The target was the DNA-binding transcriptional regulator GbsR (MarR family) from Paenibacillus.

Target sequence: MQHAPRTFSELKQFVSNQMSLQLEYDGHSPLVGRILALLLFASEPISLQEIAEQLKVTRAAVSVHIRSMERIGLCYKIATSNDRKNYYYVSDDIDLSSIRSFKERLANTQQTVNTALRAYDVITDVEPHEQETYAMLKERFTAFSVLSELIMAQLIELEEKWKVIKQQLGNT

Starting minibinder sequence: QEFKPFRDMTKEERREIMREVMELFLNIKFLAQQFFDDDDDDDDDGDDFFSSLGSAFRPFFNFFGFFLTMVYYLLS

The two are predicted to dock like this:
């Protein structure tokens, strides 16, 4: 087990290493984790060149990964730059926005499933060879409806508690 | 479910609320895994509606779990 960091530089290194390990474990490139950690600790948006210099990798390597990160909302590009360089940042609330994104996707799925469940009240033309699948799907949709409500309630509570903790950490 | 301002908490109270948050996150993850994740690598044709949905939510669990772990280390 590594020693606890005692300086801000050691903290940045510890976080960057842990982020890289965690993202690699989940199938992402370790470079994605290092870029993300660098952006999280930056006080200002950072250019592609500076990211490449700090991480000791090529600009091309950063560009490939940062485009992928941008597509899935892990970072944002500055809309306009006076010096013709692309600058990147992570929003201050990426952790909260990830909870909100999950809630939104879950709600959309709930709507689809609930629409399908209402259709069971009116469908009468199920082929004999499809009857078992039709019944099984109703059971799965019903279970999802119940489970997704439990998940949504807990996500709401998680978001509320995390907002309080994050605000207090920001004020220390 | 009562919140106390975090800055007024003792070190032990801060660790306790972080345990509650971690527990909540892990319970959400457990419940989602029951319906969304592919629980079996043997199933070649196991891509159904709910397994696909679990795969779409997996980045949230890994990503937010990372932030919780980092905050826990900062508070310890």
């Amino acid at each position: 087990m590594q020693h606890a960091p005692r300086t801000f530089s050691e903290l940045k290194q510890f976080v960057s290493n842990q982020m890289s390990l965690q993202l690699e474990y989940d199938g992402h490139s370790p470079l994605v984790g290092r870029i993300l950690a660098l952006l999280l600790f930056a006080s200002e948006p950072i250019s592609l060149q500076e990211i490449a210099e700090q991480l000791k990798v090529t600009r091309a390597a950063v560009s490939v990964h940062i485009r992928s990160m941008e597509r899935i909302g892990l970072c944002y590009k500055i809309a306009t730059s006076n010096d013709r360089k692309n600058y990147y940042y992570v929003s201050d609330d990426i952790d909260l926005s990830s909870i909100r994104s999950f809630k939104e996707r879950l709600a959309n799925t709930q709507q689809t499933v609930n629409t399908a469940l209402r259709a069971y009240d009116v469908i009468t033309d199920v082929e004999p060879h499809e009857q078992e699948t039709y019944a099984m799907l109703k059971e799965r949709f019903t279970a999802f409806s119940v489970l997704s409500e439990l998940i949504m309630a807990q996500l709401i509570e998680l978001e509320e508690k995390w907002k309080v903790i994050k605000q207090q950490l920001g004020n220390t | 479910q009562e919140f106390k301002p975090f800055r007024d908490m003792t070190k032990e109270e801060r660790r306790e609320i972080m345990r509650e948050v971690m527990e909540l996150f892990l319970n959400i993850k457990f419940l989602a895994q029951q319906f969304f994740d592919d629980d079996d690598d043997d199933d070649d044709d196991g891509d159904d509606f709910f397994s696909s949905l679990g795969s779409a939510f997996r980045p949230f669990f890994n990503f937010f779990g990372f932030f919780l772990t980092m905050v826990y280390y900062l508070l310890s």

All structures and outcomes described here were computed, and none was measured.

The first step, I28→P/F50→W/F67→Y, was predicted to bind far worse than the starting design, which remained the parent. The binder's I28 had rested against the target's Q154, L155 and L158, F50 against its R140, F141 and F144, and F67 against its L40, I94 and D95. The variant could not be placed reliably. Proline lacks a backbone hydrogen-bond donor and may have disrupted the binder's first helix, but the substitutions were not tested separately.

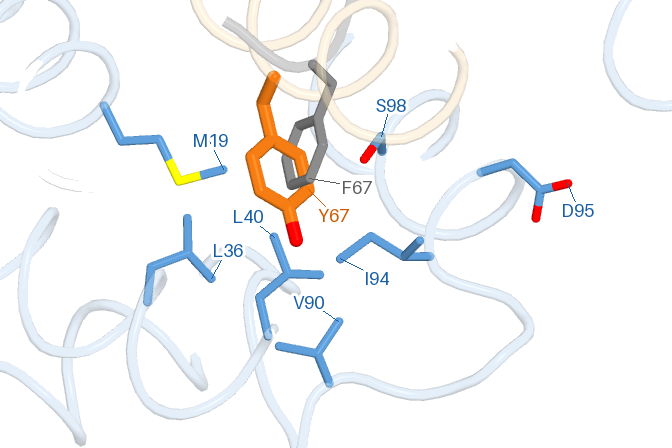
F67→Y, with the old side chain in gray, the new one in orange and target residues including L40, I94 and D95 in blue. Throughout, dashed lines are the polar contacts of just the one model drawn; the text goes by what most predictions agree on, which may be fewer bonds.

With D45→A, predicted affinity was essentially unchanged, and the parent was kept. Neither residue made a lasting contact with the target from this binder loop, so the charge appeared dispensable.

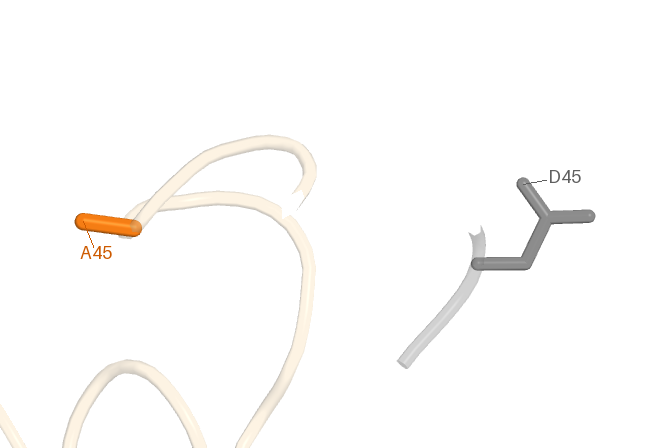
D45→A, with the old binder overlaid on the new pose and no target residue near enough to show.

E20→Q/F50→Y/L53→Y also left predicted binding about level and was not adopted. Q20 traded a salt bridge with the target's K161 for a hydrogen bond and packing. Y50 hydrogen-bonded to the backbone of target R140 but lost F141, while Y53 kept target T109 and lost F144. New polar contacts may have offset the lost hydrophobic ones.

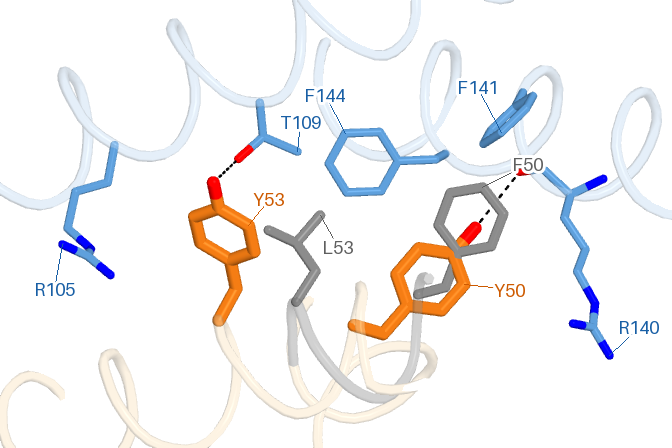
F50→Y/L53→Y beside the target's T109, R140, F141 and F144.

F36→M made little difference to predicted affinity, so the parent stood. The ring had touched the target's F144, whereas methionine found no steady partner, suggesting that this contact contributed little.

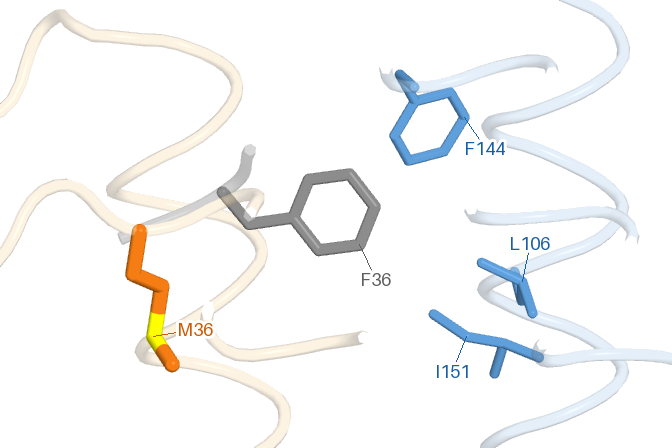
F36→M near the target's L106, F144 and I151.

L24→Y was predicted to diminish binding and was discarded. Leucine in the binder's first helix had lain against the target's Q154, E157 and L158, and the tyrosine variant had no dependable pose. A rigid ring was perhaps too bulky between the helices.

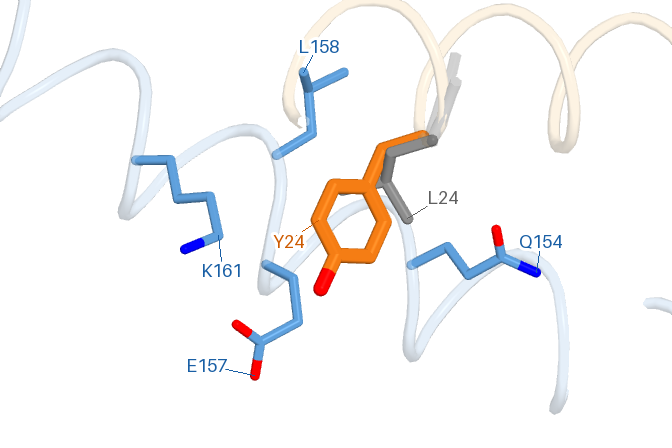
L24→Y beside the target's Q154, E157, L158 and K161.

Predicted affinity fell with E20→N/L24→M/F63→Q, and the parent was retained. The short, neutral N20 lost the salt bridge to target K161, and M24 touched K161 but no longer Q154. In the binder's second helix, F63 had nestled among the target's L36, L74 and I94, whereas the polar Q63 only grazed I72 and L74. Any of these losses could have contributed.

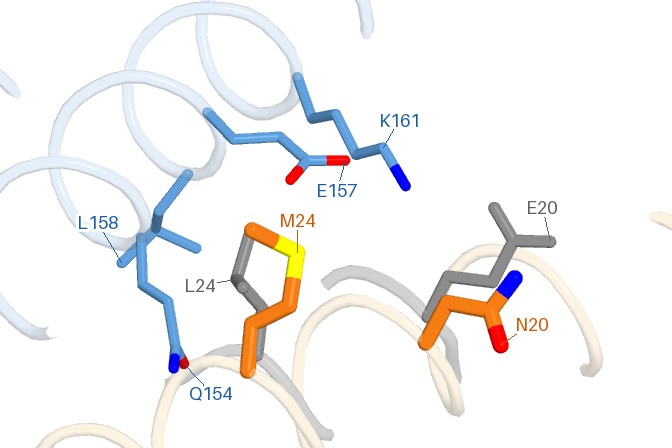
E20→N/L24→M alongside the target's Q154, E157, L158 and K161.

S52→M was predicted to boost binding, and this design became the parent. Serine in the binder's second helix had had no stable partner, but methionine reached the target's M19 and L23. Its long, nonpolar side chain probably helped by covering hydrophobic surface that serine could not reach. Elsewhere, the binder's V21 gained contact with target L158.

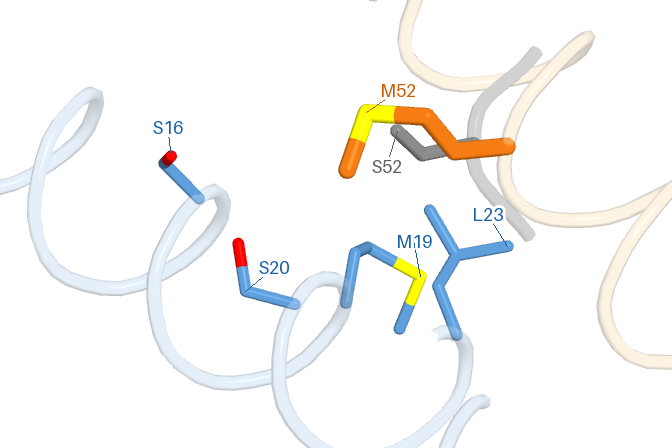
S52→M facing the target's S16, M19, S20 and L23.

L24→M/F35→D/F50→L was predicted to bind far worse than the new parent and was dropped. M24 kept the target's E157 and L158 but lost Q154 and K161. D35 abandoned the packing on target F144 and L147, and L50 left R140, F141 and F144, merely brushing F102. The binder shifted, and its D37 formed a salt bridge with target R140. Removing both rings from around F144 plausibly cost more than that bridge returned.

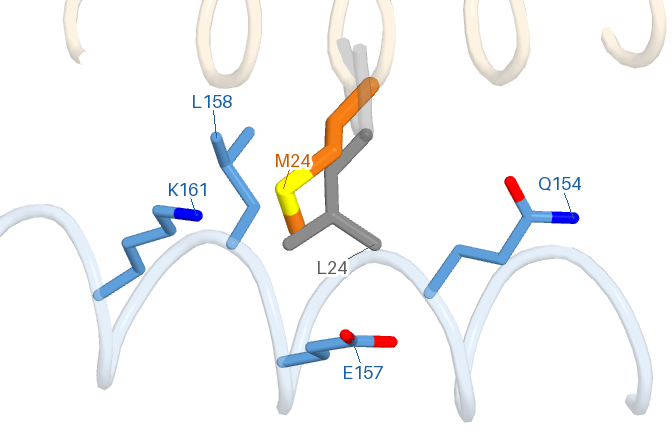
L24→M against the target's Q154, E157, L158 and K161.

F25→Y/M52→R/V71→P lowered predicted affinity and was not carried forward. None of the new residues engaged the target steadily. F25 had only skimmed target L158, but M52 had covered its M19 and L23, and V71 its W162 and L169. Arginine's charge seemed ill suited to a nonpolar patch, and proline may have distorted the end of the binder's second helix, though their effects could not be separated.

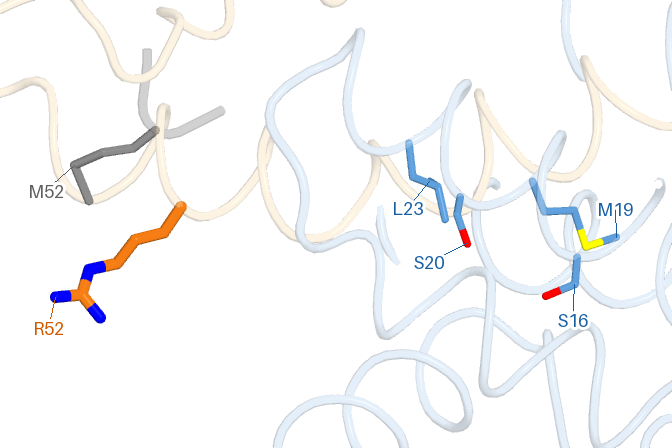
M52→R near the target's S16, M19, S20 and L23.

F35→Y/A56→R/F63→Y brought a steep fall in predicted affinity, leaving the parent in place. Y35 still lay on the target's F144 and L147, and Y63 kept L36 while adding L74. A56 had made a backbone hydrogen bond to target R105, which R56 scarcely touched. Repulsion between the arginines, or hydroxyls placed in nonpolar surroundings, may have played a part, but the contacts did not explain so large a loss.

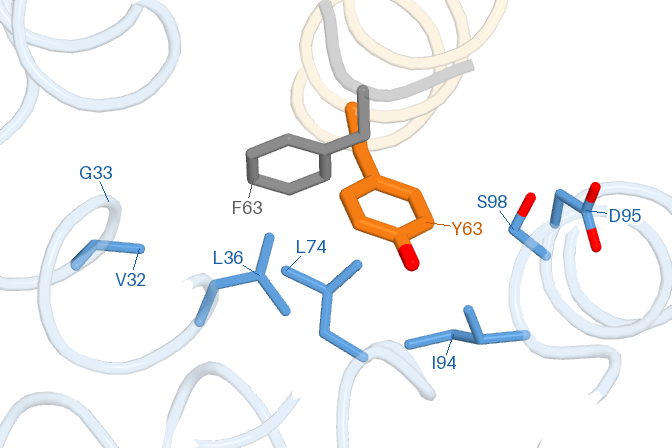
F63→Y among target residues including L36, L74 and I94.

F49→W/L53→S/F67→L was likewise predicted to bind much worse and was set aside. F49 had sat among the target's V15, M19, V113 and F141, whereas W49 only grazed L137. S53 lost target M19 and F144 and hardly reached T109, and L67 kept D95 but lost L40. The pose moved, and the binder's M52 came away from its partners. Enlarging one hydrophobic side chain while shrinking others probably spoiled the fit of the second helix.

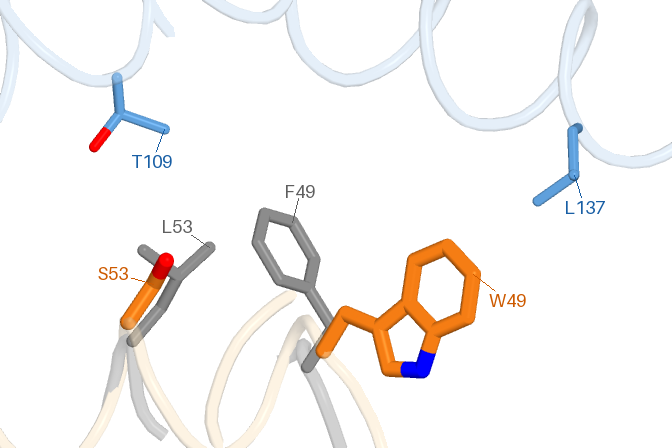
F49→W/L53→S near the target's T109 and L137, with the old binder overlaid on the new pose.

For F6→W/S55→N/A56→E, predicted affinity fell, and the parent was kept. In the binder's N-terminal loop, W6 exchanged the target's Q167 for I165, Q168 and L169, including a backbone hydrogen bond to Q168. Position 55 stayed marginal, brushing target H28 instead of D26. E56 replaced the backbone hydrogen bond to target R105 with salt bridges to R71 and R105. Against these gains, the binder's V21 lost target L158, and its E20 no longer packed against K161.

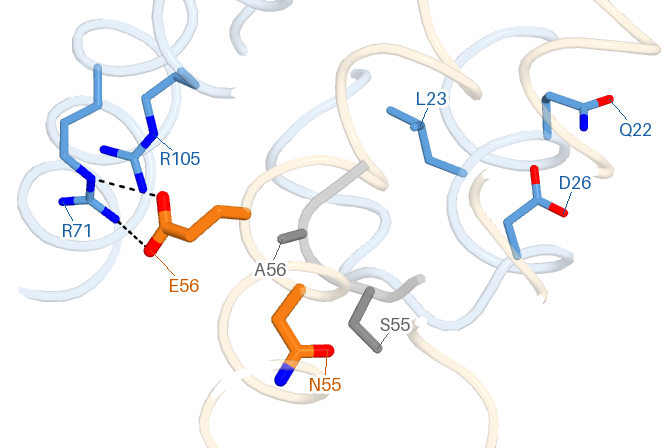
S55→N/A56→E near the target's D26, R71 and R105.

A56→E alone was also predicted to bind worse and was not kept. A salt bridge to target R105 again replaced the backbone hydrogen bond, but the binder shifted, its E20 and L24 losing packing on target K161 and its V21 on L158. Every variant with a long side chain at position 56, positive or negative, had lost that hydrogen bond and fared worse. Small size therefore seemed to matter more there than complementary charge.

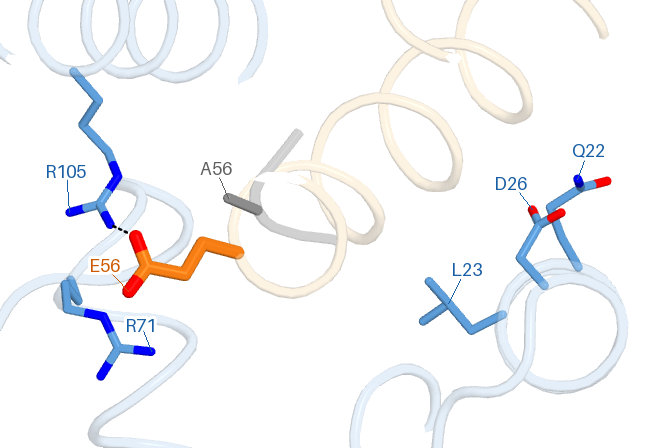
A56→E near the target's D26, R71 and R105.

L24→I/I28→M/P59→G was predicted to bind far better and became the parent. I24 preserved leucine's contacts with the target's Q154, E157, L158 and K161. M28 kept Q154 and L155 and reached I151 in place of L158. G59 gave up proline's contact with target D26, but restored a backbone amide hydrogen within the second helix. Nearby, the binder's F57 left target R105 and gained F144 and I151. A relaxed helix and closer hydrophobic packing may have acted together, but no substitution could be credited alone.

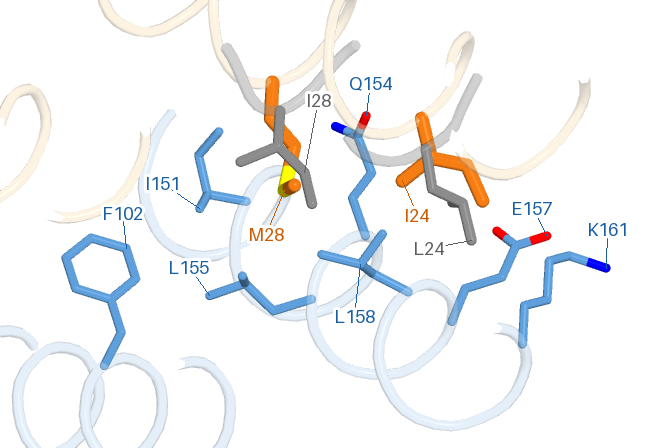
L24→I/I28→M against target residues including I151, Q154, L155 and L158.

F6→W/R14→Q/D45→A had no appreciable effect on predicted binding, and the parent remained. W6 moved from the target's Q167 to Q168, which Q14 barely reached although R14 had rested on it. A45 now touched target T133 and L137 and made a backbone hydrogen bond to R140, while the binder's I17 lost K161 and V164. These peripheral gains and losses apparently balanced.

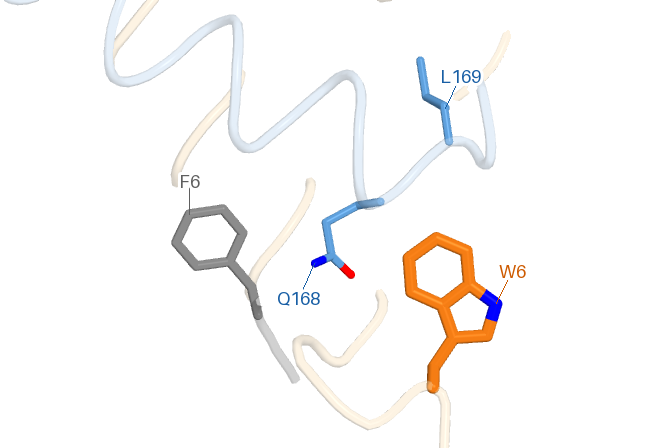
F6→W beside the target's Q168 and L169, with the old binder overlaid on the new pose.

The best design overall carried L24→I/I28→M/S52→M/P59→G. It had a confidently modelled interface and was predicted to bind far better than the starting design.

Final sequence: QEFKPFRDMTKEERREIMREVMEIFLNMKFLAQQFFDDDDDDDDDGDDFFSMLGSAFRGFFNFFGFFLTMVYYLLS

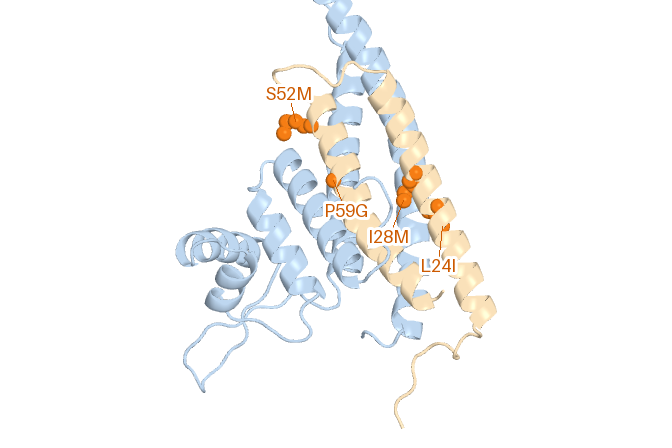
The final complex, with the target in pale blue, the binder in pale orange and side chains that differ from the start as orange spheres.

The predictions favored a binder that covered the target's helices with closely fitted hydrophobic side chains. In the binder's first helix, aliphatic V21, I24 and M28 followed the target from I151 to I165, flanked by a salt bridge from E20 to target K161 and a hydrogen bond from N27 to target Q154. The binder's F35, F49, F50 and L53 covered the region around target F141 and F144. Its F57, F60 and F64 lay along target I99, F102, I151 and L158, its F63 and F67 met L36, L40 and I94, and its V71 met W162 and L169. Methionine was preferred to serine at binder position 52, although its contacts did not persist in the final model, and alanine was preferred at 56.

The predictions disfavored tyrosine at binder position 24 and glutamate at 56, even with its salt bridge. Combined substitutions also argued, less directly, against prolines within the helices and against small or polar replacements for the hydrophobic contact residues. Extra salt bridges and loop contacts brought no predicted gain when packing elsewhere was lost.